The target is a putative transcriptional regulator from bacteria, or possibly one domain of it.

Target sequence: MTCTYDEMYLSDVQKNLGFFFQLLLHNMGLSPMESQNVFLDSIIPAQIENANPDFLCGKSGYELAMLALPHKDLSKVIEEAIQEPFYPQAEYWTGFVLAFCQWKNNIPFDRILKRYSLEHILQNYPLLHEADVTKIEQIIMEKVNEN

Starting binder sequence: SALAEALRLAREHGLRIRLKNPDDPSPGPAVSYDPDPNEITFSPAPAPPARLLEVVRDVVRALRR

Predicted starting complex, target first:
């Protein structure tokens, strides 16, 4: 099984989805389910799944959020996010982990998230945030591959 | 807000703005203009949105000439 795209892009996609979900979950205050649906209903999952370089490293997490929410003015929320003295770790980590899982297993994002929701990934942060990302990936994929 | 004004003004004048992630490495200036393809790149977290707005205004003035 090959990864979705060359590993040289992985850190960029991890950072992009980290900042994307941090903006939605922390700065906008959307629920995990709302944030998951915004992502899945956008063109972003298919573009990453098809290894489009513009969606791997050509757009930032904030630019992806503007694309996913084209009828909202995100300027104030993004400006507040930029000016924060620290970044929320759990919400960023959640997007970072999701990017790794999809890349490594080369499966659609919706197949992951229907079996292991964004909220479940987020809930692992207190116990697993210092573990290697392959540990949480294995836990997630065990559930995704069940029956 | 300064970011909202910068994005609005750029859109009115066909100027593209690229927003980098706060942690992206950037060896060059935090706000840079590339006339081909008429694009400003903004690296937040070393540069504030007010600096982006200043550069957008300068580019727009130059384009009106």
């Amino acid at each position: 099984m090959t990864c979705t795209y060359d590993e040289m892009y992985l850190s960029d996609v991890q950072k992009n989805l980290g900042f994307f979900f941090q903006l939605l979950l922390h700065n906008m205050g959307l629920s995990p389910m709302e944030s998951q649906n915004v992502f899945l209903d956008s063109i972003i999952p298919a573009q990453i799944e098809n290894a489009n370089p513009d969606f791997l490293c050509g757009k930032s997490g904030y630019e992806l959020a503007m694309l996913a929410l084209p009828h909202k003015d995100l300027s104030k929320v993004i400006e507040e996010a930029i000016q924060e003295p620290f970044y929320p770790q759990a919400e960023y980590w959640t997007g970072f982990v999701l990017a790794f899982c999809q890349w490594k297993n080369n499966i659609p994002f919706d197949r992951i998230l229907k079996r292991y929701s964004l909220e479940h990934i987020l809930q692992n942060y207190p116990l697993l945030h210092e573990a290697d990302v392959t540990k949480i990936e294995q836990i997630i994929m065990e559930k995704v591959n069940e029956n | 807000s300064a970011l909202a004004e910068a994005l609005r003004l750029a859109r009115e004048h066909g100027l593209r703005i690229r927003l980098k992630n706060p942690d992206d490495p950037s060896p060059g200036p935090a706000v840079s203009y590339d006339p081909d393809p008429n694009e400003i790149t903004f690296s937040p977290a070393p540069a504030p949105p007010a600096r982006l707005l200043e550069v957008v205004r300068d580019v727009v003035r130059a384009l009106r000439r």

Every structure and every effect on binding described here is predicted by computation, not measured.

## Round 1: P46Q

The mutation P46Q falls in a binder loop, where the proline makes no lasting contact with the target. The modelled interaction gets stronger, and this variant becomes the template, the best design so far and the basis for further mutations. Q46 has no steady partner either, so contacts do not explain the gain.

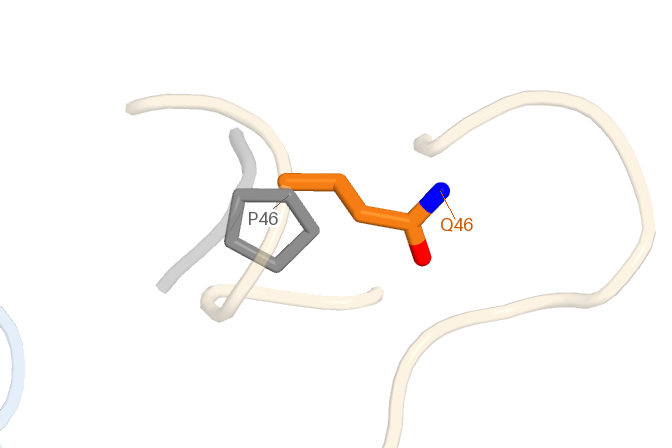
The binder's P46Q, with no target residue near enough to draw; close-ups show old side chains in gray, new ones in orange and target residues in blue. Only one of the repeated predictions is pictured each time, with dashes for its possible hydrogen bonds; some don't hold up in repeat predictions, and the text doesn't count them.

## Round 2: S1M

The binder's first residue, S1, hydrogen-bonds to target E79. Replacing it through S1M is predicted to weaken binding greatly, and the template stays. The variant cannot be placed reliably on the target. Methionine lacks serine's hydroxyl, and this particular template may depend on that polar link.

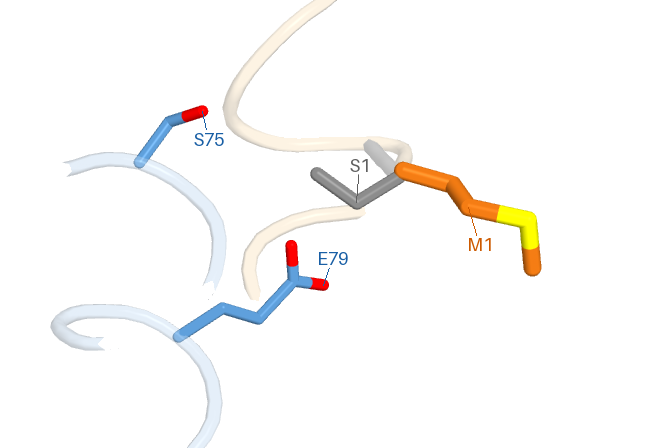
S1M near target S75 and E79, with the variant overlaid on the template's pose.

## Round 3: A4T, P44M, P49R

In the binder, A4 of the first helix grazes target S75 and E79, loop residue P44 rests against target I82, and P49 of the second helix lies against target E79. With A4T, P44M and P49R, the design scores far below the template and has no dependable binding pose. Losing both prolines may loosen the backbone near the target, though the mutations cannot be judged separately.

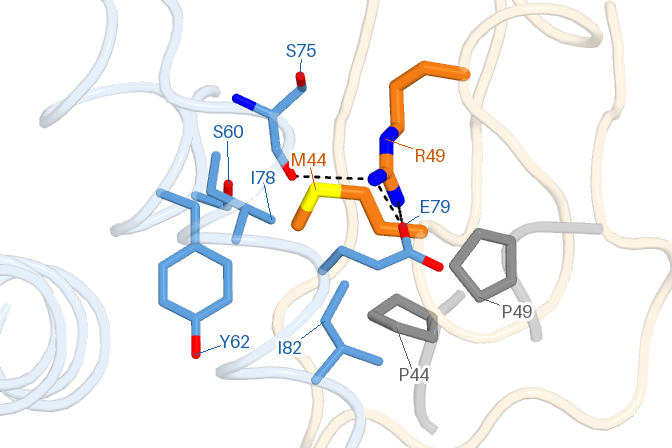
P44M and P49R among target S60, Y62, S75, I78, E79 and I82.

## Round 4: K20L

K20L removes a charge from a binder loop residue that only brushes target S60. Predicted binding is essentially unchanged, so the template is kept. L20 skims target S60 and Y62, while binder D23 gains contact with target K15. Position 20 seems too peripheral for the added hydrophobicity to pay.

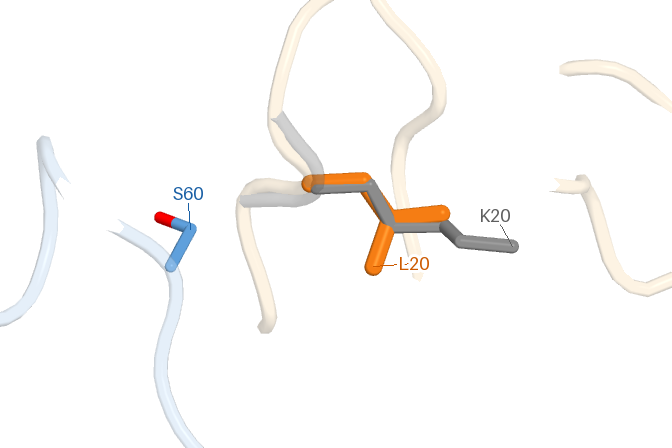
K20L beside target S60.

## Round 5: I17V

I17V shortens a side chain in the binder's first strand that has only marginal contact with target E63. The variant scores level with the template and is not adopted. V17 has the same faint contact, and as another beta-branched residue it probably suits the strand equally well.

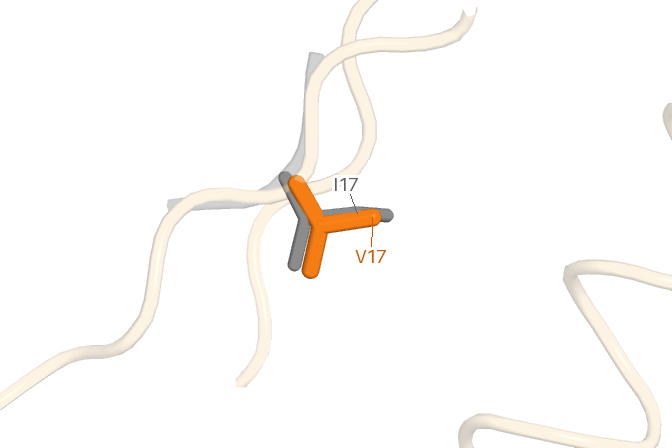
The binder's I17V, with no target residue close enough to show.

## Round 6: A4M, N21G, P44V

This round combines A4M, N21G and P44V. Binder A4 lightly meets target S75 and E79, and P44 leans on target I82. Binder N21 hydrogen-bonds to target N16 and the backbone of G61 while nestling against F19 and S60.

The modelled interaction gets much weaker, with no trustworthy pose. Glycine cannot supply asparagine's side-chain hydrogen bonds, making N21G a plausible but unproven cause.

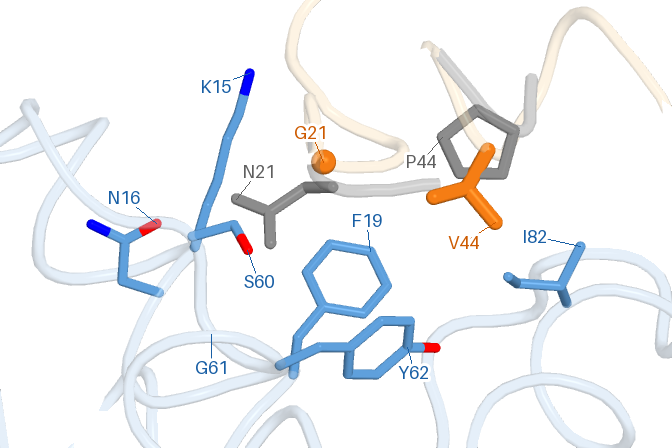
N21G and P44V overlaid on the template's pose, with target K15, N16, F19, S60, G61, Y62 and I82.

## Round 7: L7I, D23E, P44A

L7I alters a binder helix residue that grazes target S75, while D23E and P44A alter loop residues lying against target F19 and I82, respectively. Together they are predicted to weaken binding sharply.

Yet binder I7 and A44 keep their predecessors' contacts, and the longer E23 touches target K15 and F19 and hydrogen-bonds to Y87 and Y92. Binder L3, however, loses its backbone hydrogen bond to target E79. That anchor may matter more than the new bonds.

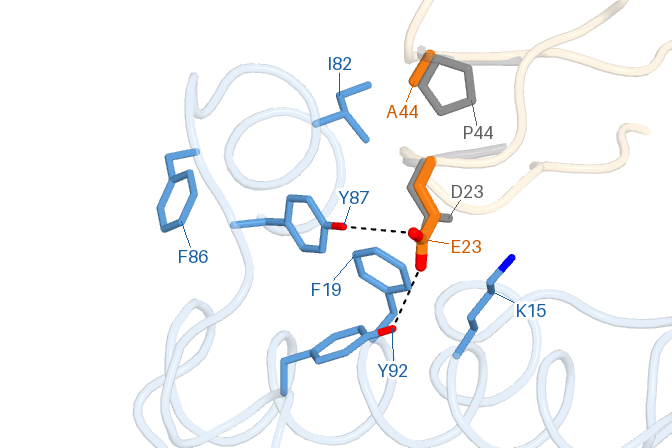
D23E and P44A with target K15, F19, I82, F86, Y87 and Y92.

## Round 8: I17A, R18P, F42Y

The mutations are I17A, R18P and F42Y. Binder I17 and F42 sit at the fringes of target E63 and I82, respectively. Binder R18 lies along target E63, forms a salt bridge with it and hydrogen-bonds to the backbone of G58.

The variant scores far below the template, and its placement is uncertain. R18P is the likeliest cause, since proline removes the charge and fits poorly in a strand.

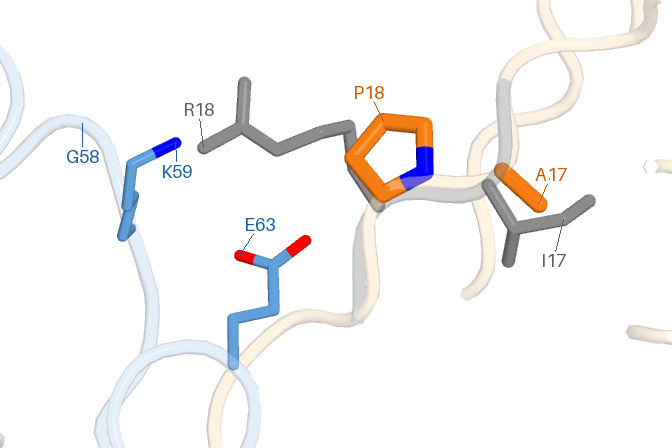
R18P and I17A near target G58, K59 and E63.

## Round 9: R18F, K20H, N21D

R18F, K20H and N21D change the binder stretch in which R18 engages target G58 and E63, K20 brushes S60, and N21 bonds to N16 and G61. Predicted binding falls steeply, and no convincing pose emerges. Phenylalanine cannot form a salt bridge, and aspartate cannot donate hydrogen bonds as asparagine does, so either loss could contribute.

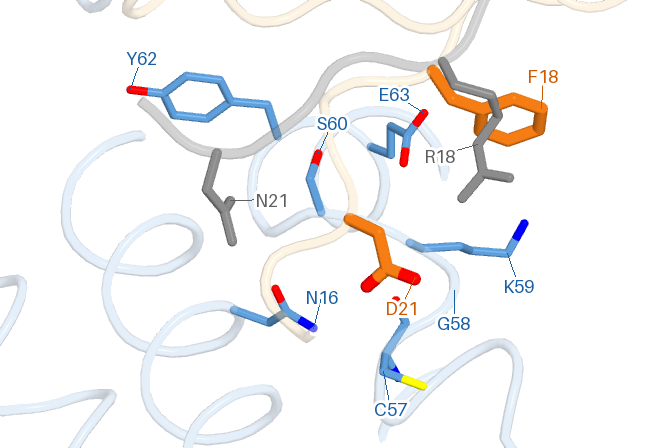
N21D and R18F overlaid on the template's pose, with target N16, C57, G58, K59, S60, Y62 and E63.

## Round 10: L7R, P25R

L7R and P25R put arginines in place of binder L7, which just reaches target S75, and loop residue P25, which has no steady partner. The modelled interaction gets stronger, and both mutations enter the template.

Binder R7 forms a salt bridge with target D73 and a hydrogen bond with S75, while R25 finds no lasting contact. Binder A2 also gains a backbone hydrogen bond to target E79, and D23 a salt bridge to target K15. Arginine appears to suit the polar surface near position 7, but neither mutation is tested alone.

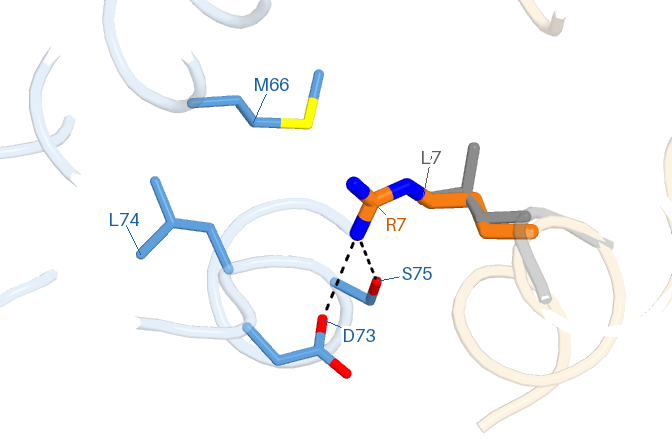
L7R with target M66, D73, L74 and S75.

## Round 11: F42Y

F42Y, now on its own, adds a hydroxyl to a ring in the binder's third strand that skims target I82. Predicted binding hardly moves, and the template stands. Y42 makes the same light contact, which suggests that the other mutations drove the loss in round 8.

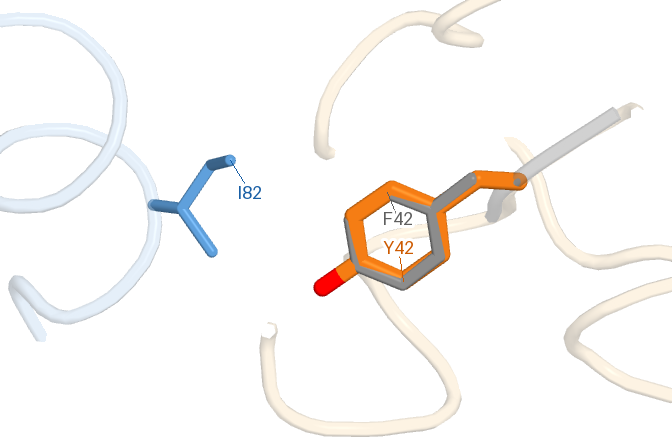
F42Y beside target I82.

## Round 12: R18Q, P49Q

R18Q replaces the binder arginine that engages target G58 and E63, and P49Q replaces the proline resting on target E79. This pair scores far below the template, without a reliable pose. Glutamine can hydrogen-bond but is shorter than arginine and uncharged, so the missing salt bridge may be responsible, as may the missing proline.

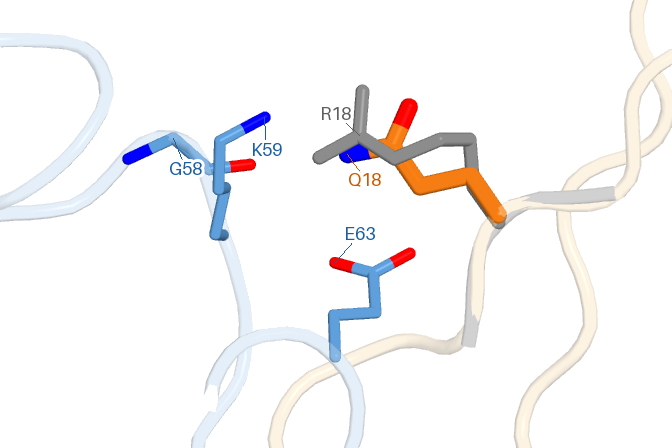
R18Q overlaid on the template's pose, near target G58, K59 and E63.

## Round 13: I17V

I17V returns in the current template, where binder I17 still only grazes target E63. Again the modelled interaction is about as strong as before, and the mutation is left out. V17 keeps that contact, while binder L19 stops pressing against target E63, apparently at little cost.

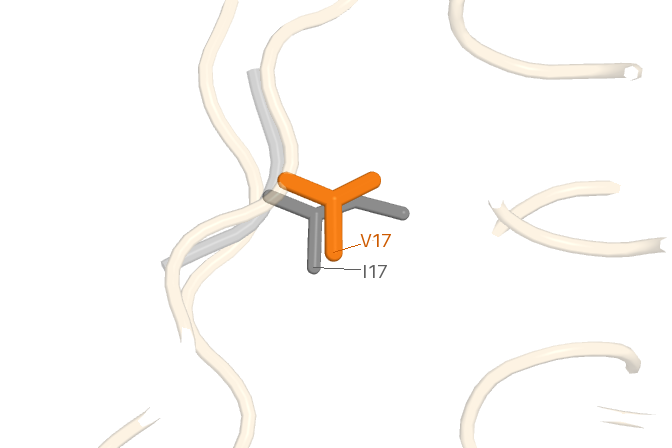
I17V in the binder, with no target residue within drawing range.

## Round 14: S1N, R7H, R18I

S1N, R7H and R18I each replace a polar link: binder S1 to target E79, R7 to target D73 and S75, and R18 to target G58 and E63. The set is predicted to weaken binding severely and leaves the pose unresolved. Removing positive charge opposite these acidic residues is a reasonable explanation, though no single mutation can be blamed.

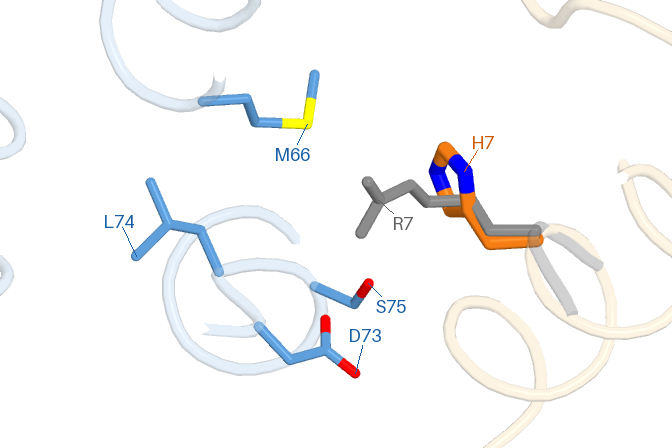
R7H overlaid on the template's pose, with target M66, D73, L74 and S75.

## Round 15: L3Y, N21Q, P49Y

This variant carries L3Y, N21Q and P49Y. Binder L3 fits against target S75, I78 and E79, with its backbone bonded to E79. Binder N21 bonds to target N16 and G61, and P49 touches target E79.

The modelled interaction becomes far weaker, and no pose is well supported. Glutamine's extra length may misplace the amide at position 21, or tyrosine may crowd position 49.

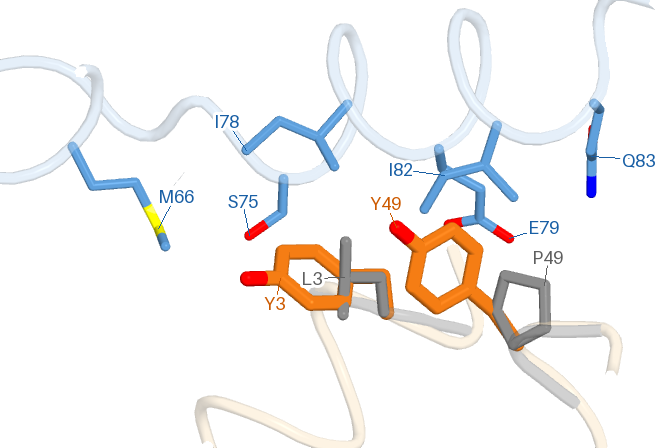
L3Y and P49Y overlaid on the template's pose, among target M66, S75, I78, E79, I82 and Q83.

## Round 16: A4R

A4R lengthens a binder helix residue that lightly meets target S75 and E79. The design scores about the same as the template, which is retained. R4 forms a salt bridge with target D73 and lies against S75. Binder R7 already serves those residues in the template, so another arginine may be redundant.

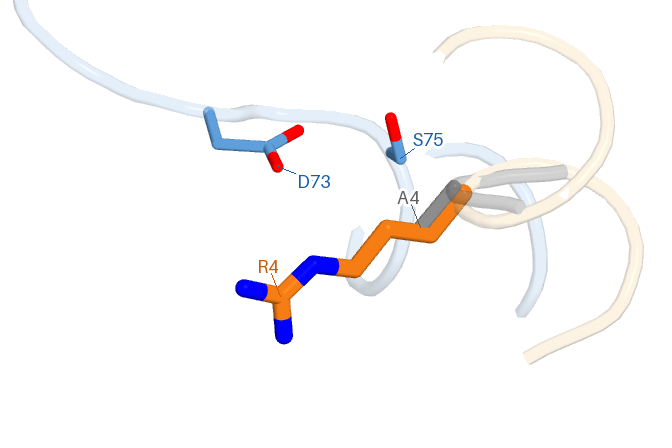
A4R near target D73 and S75.

## Round 17: S1Y, K20R, P49D

S1Y and P49D change binder residues that contact target E79, and K20R changes one that brushes target S60. Binding is predicted to weaken greatly, with no credible placement. Aspartate beside target E79 could cause charge repulsion, although the other mutations may contribute.

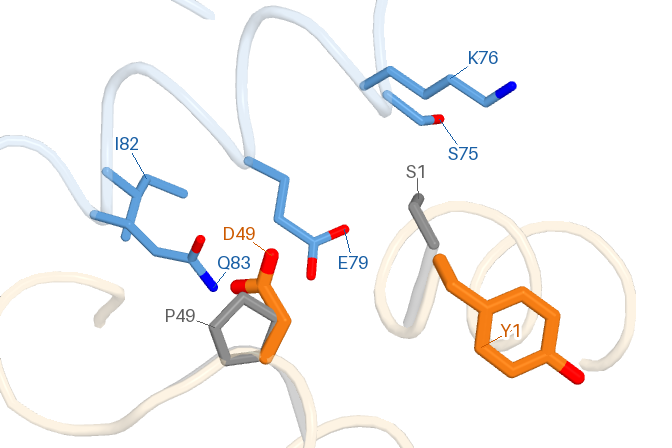
S1Y and P49D overlaid on the template's pose, with target S75, K76, E79, I82 and Q83.

## Round 18: S1M, L3Y, L19I

S1M and L3Y are joined by L19I. Binder S1 hydrogen-bonds to target E79, and L3 sits against target S75, I78 and E79. Binder L19, in the first strand, touches target E63 and bonds through its backbone to S60 and E63. The variant scores above the template and replaces it.

Binder M1 lies against target K76 and E79, Y3 preserves leucine's contacts, and I19 keeps its predecessor's while adding target Y62. Binder A4 settles against target S75 and bonds through its backbone to E79, and F42 closes on target I82. Meanwhile, binder R7 loses its salt bridge to target D73, and P49 leaves target E79.

Closer packing and the added backbone bond may outweigh those losses. Since S1M alone scores far below an earlier template, its effect seems to depend on the surrounding sequence.

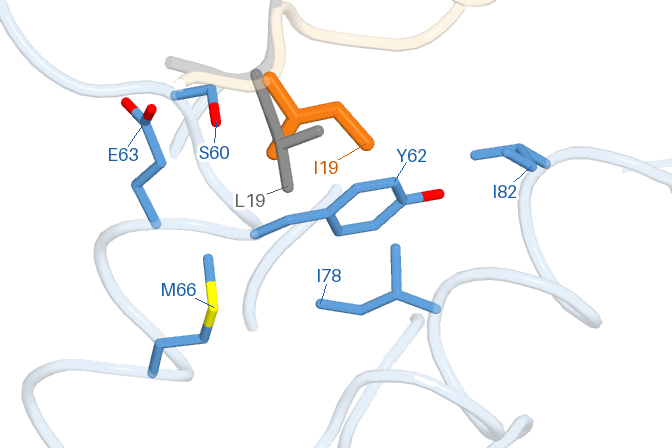
L19I among target S60, Y62, E63, M66, I78 and I82.

## Round 19: I19H, K20Y, P22Y

I19H, K20Y and P22Y bring rings into the binder stretch where I19 engages target S60, Y62 and E63, K20 skims S60, and P22 nestles against F19, Y62 and Y87. The modelled interaction gets much weaker, no firm pose is found, and the template stays. The bulky side chains may disrupt this close fit.

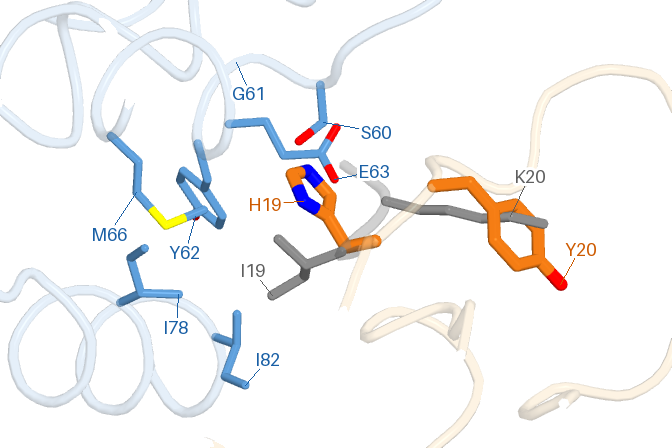
I19H and K20Y overlaid on the template's pose, with target S60, G61, Y62, E63, M66, I78 and I82.

## What the predictions favor

The best design comes from round 18 and carries S1M, L3Y, L7R, L19I, P25R and P46Q. It scores far above the starting binder, and its interface is predicted with confidence.

Final binder sequence: MAYAEARRLAREHGLRIRIKNPDDRSPGPAVSYDPDPNEITFSPAQAPPARLLEVVRDVVRALRR

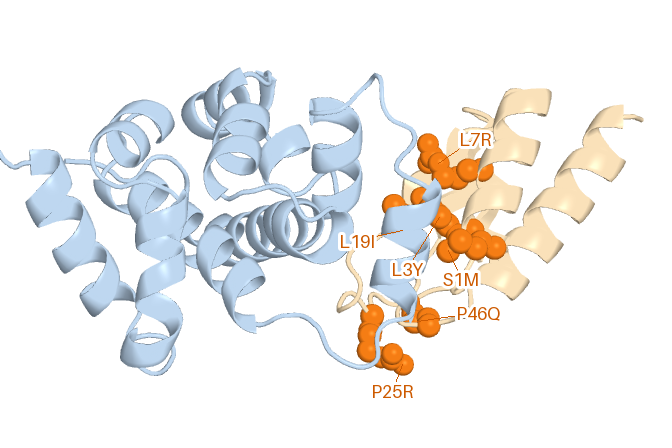
The final complex, with the target in pale blue, the binder in pale orange and side chains that differ from the start as orange spheres.

The predictions favor a first helix whose opening residues, binder positions 2 to 4, offer backbone hydrogen bonds to target E79. Position 3 suits leucine or tyrosine against target I78, and position 1 takes serine or methionine depending on context. Binder R7 ends up against target M66 and bonded to S75.

Along the binder's first strand and the following loop, they favor R18 opposite target E63, an aliphatic residue at 19 with its backbone bonded to target S60 and E63, and N21 linking target N16 and G61. Compact P22 fits the target's aromatic F19, Y62 and Y87, while D23 pairs with target K15. Binder F42, P44 and P49 provide nonpolar cover for target I82.

Conservative changes at binder positions 17 and 42, leucine at 20 and an extra arginine at 4 make little predicted difference. The changes to avoid are those that break the backbone bonds to target E79 or replace binder R18, N21, P44 or P49. Every variant that does so scores far below its template, although each carries several mutations, so the individual costs remain uncertain.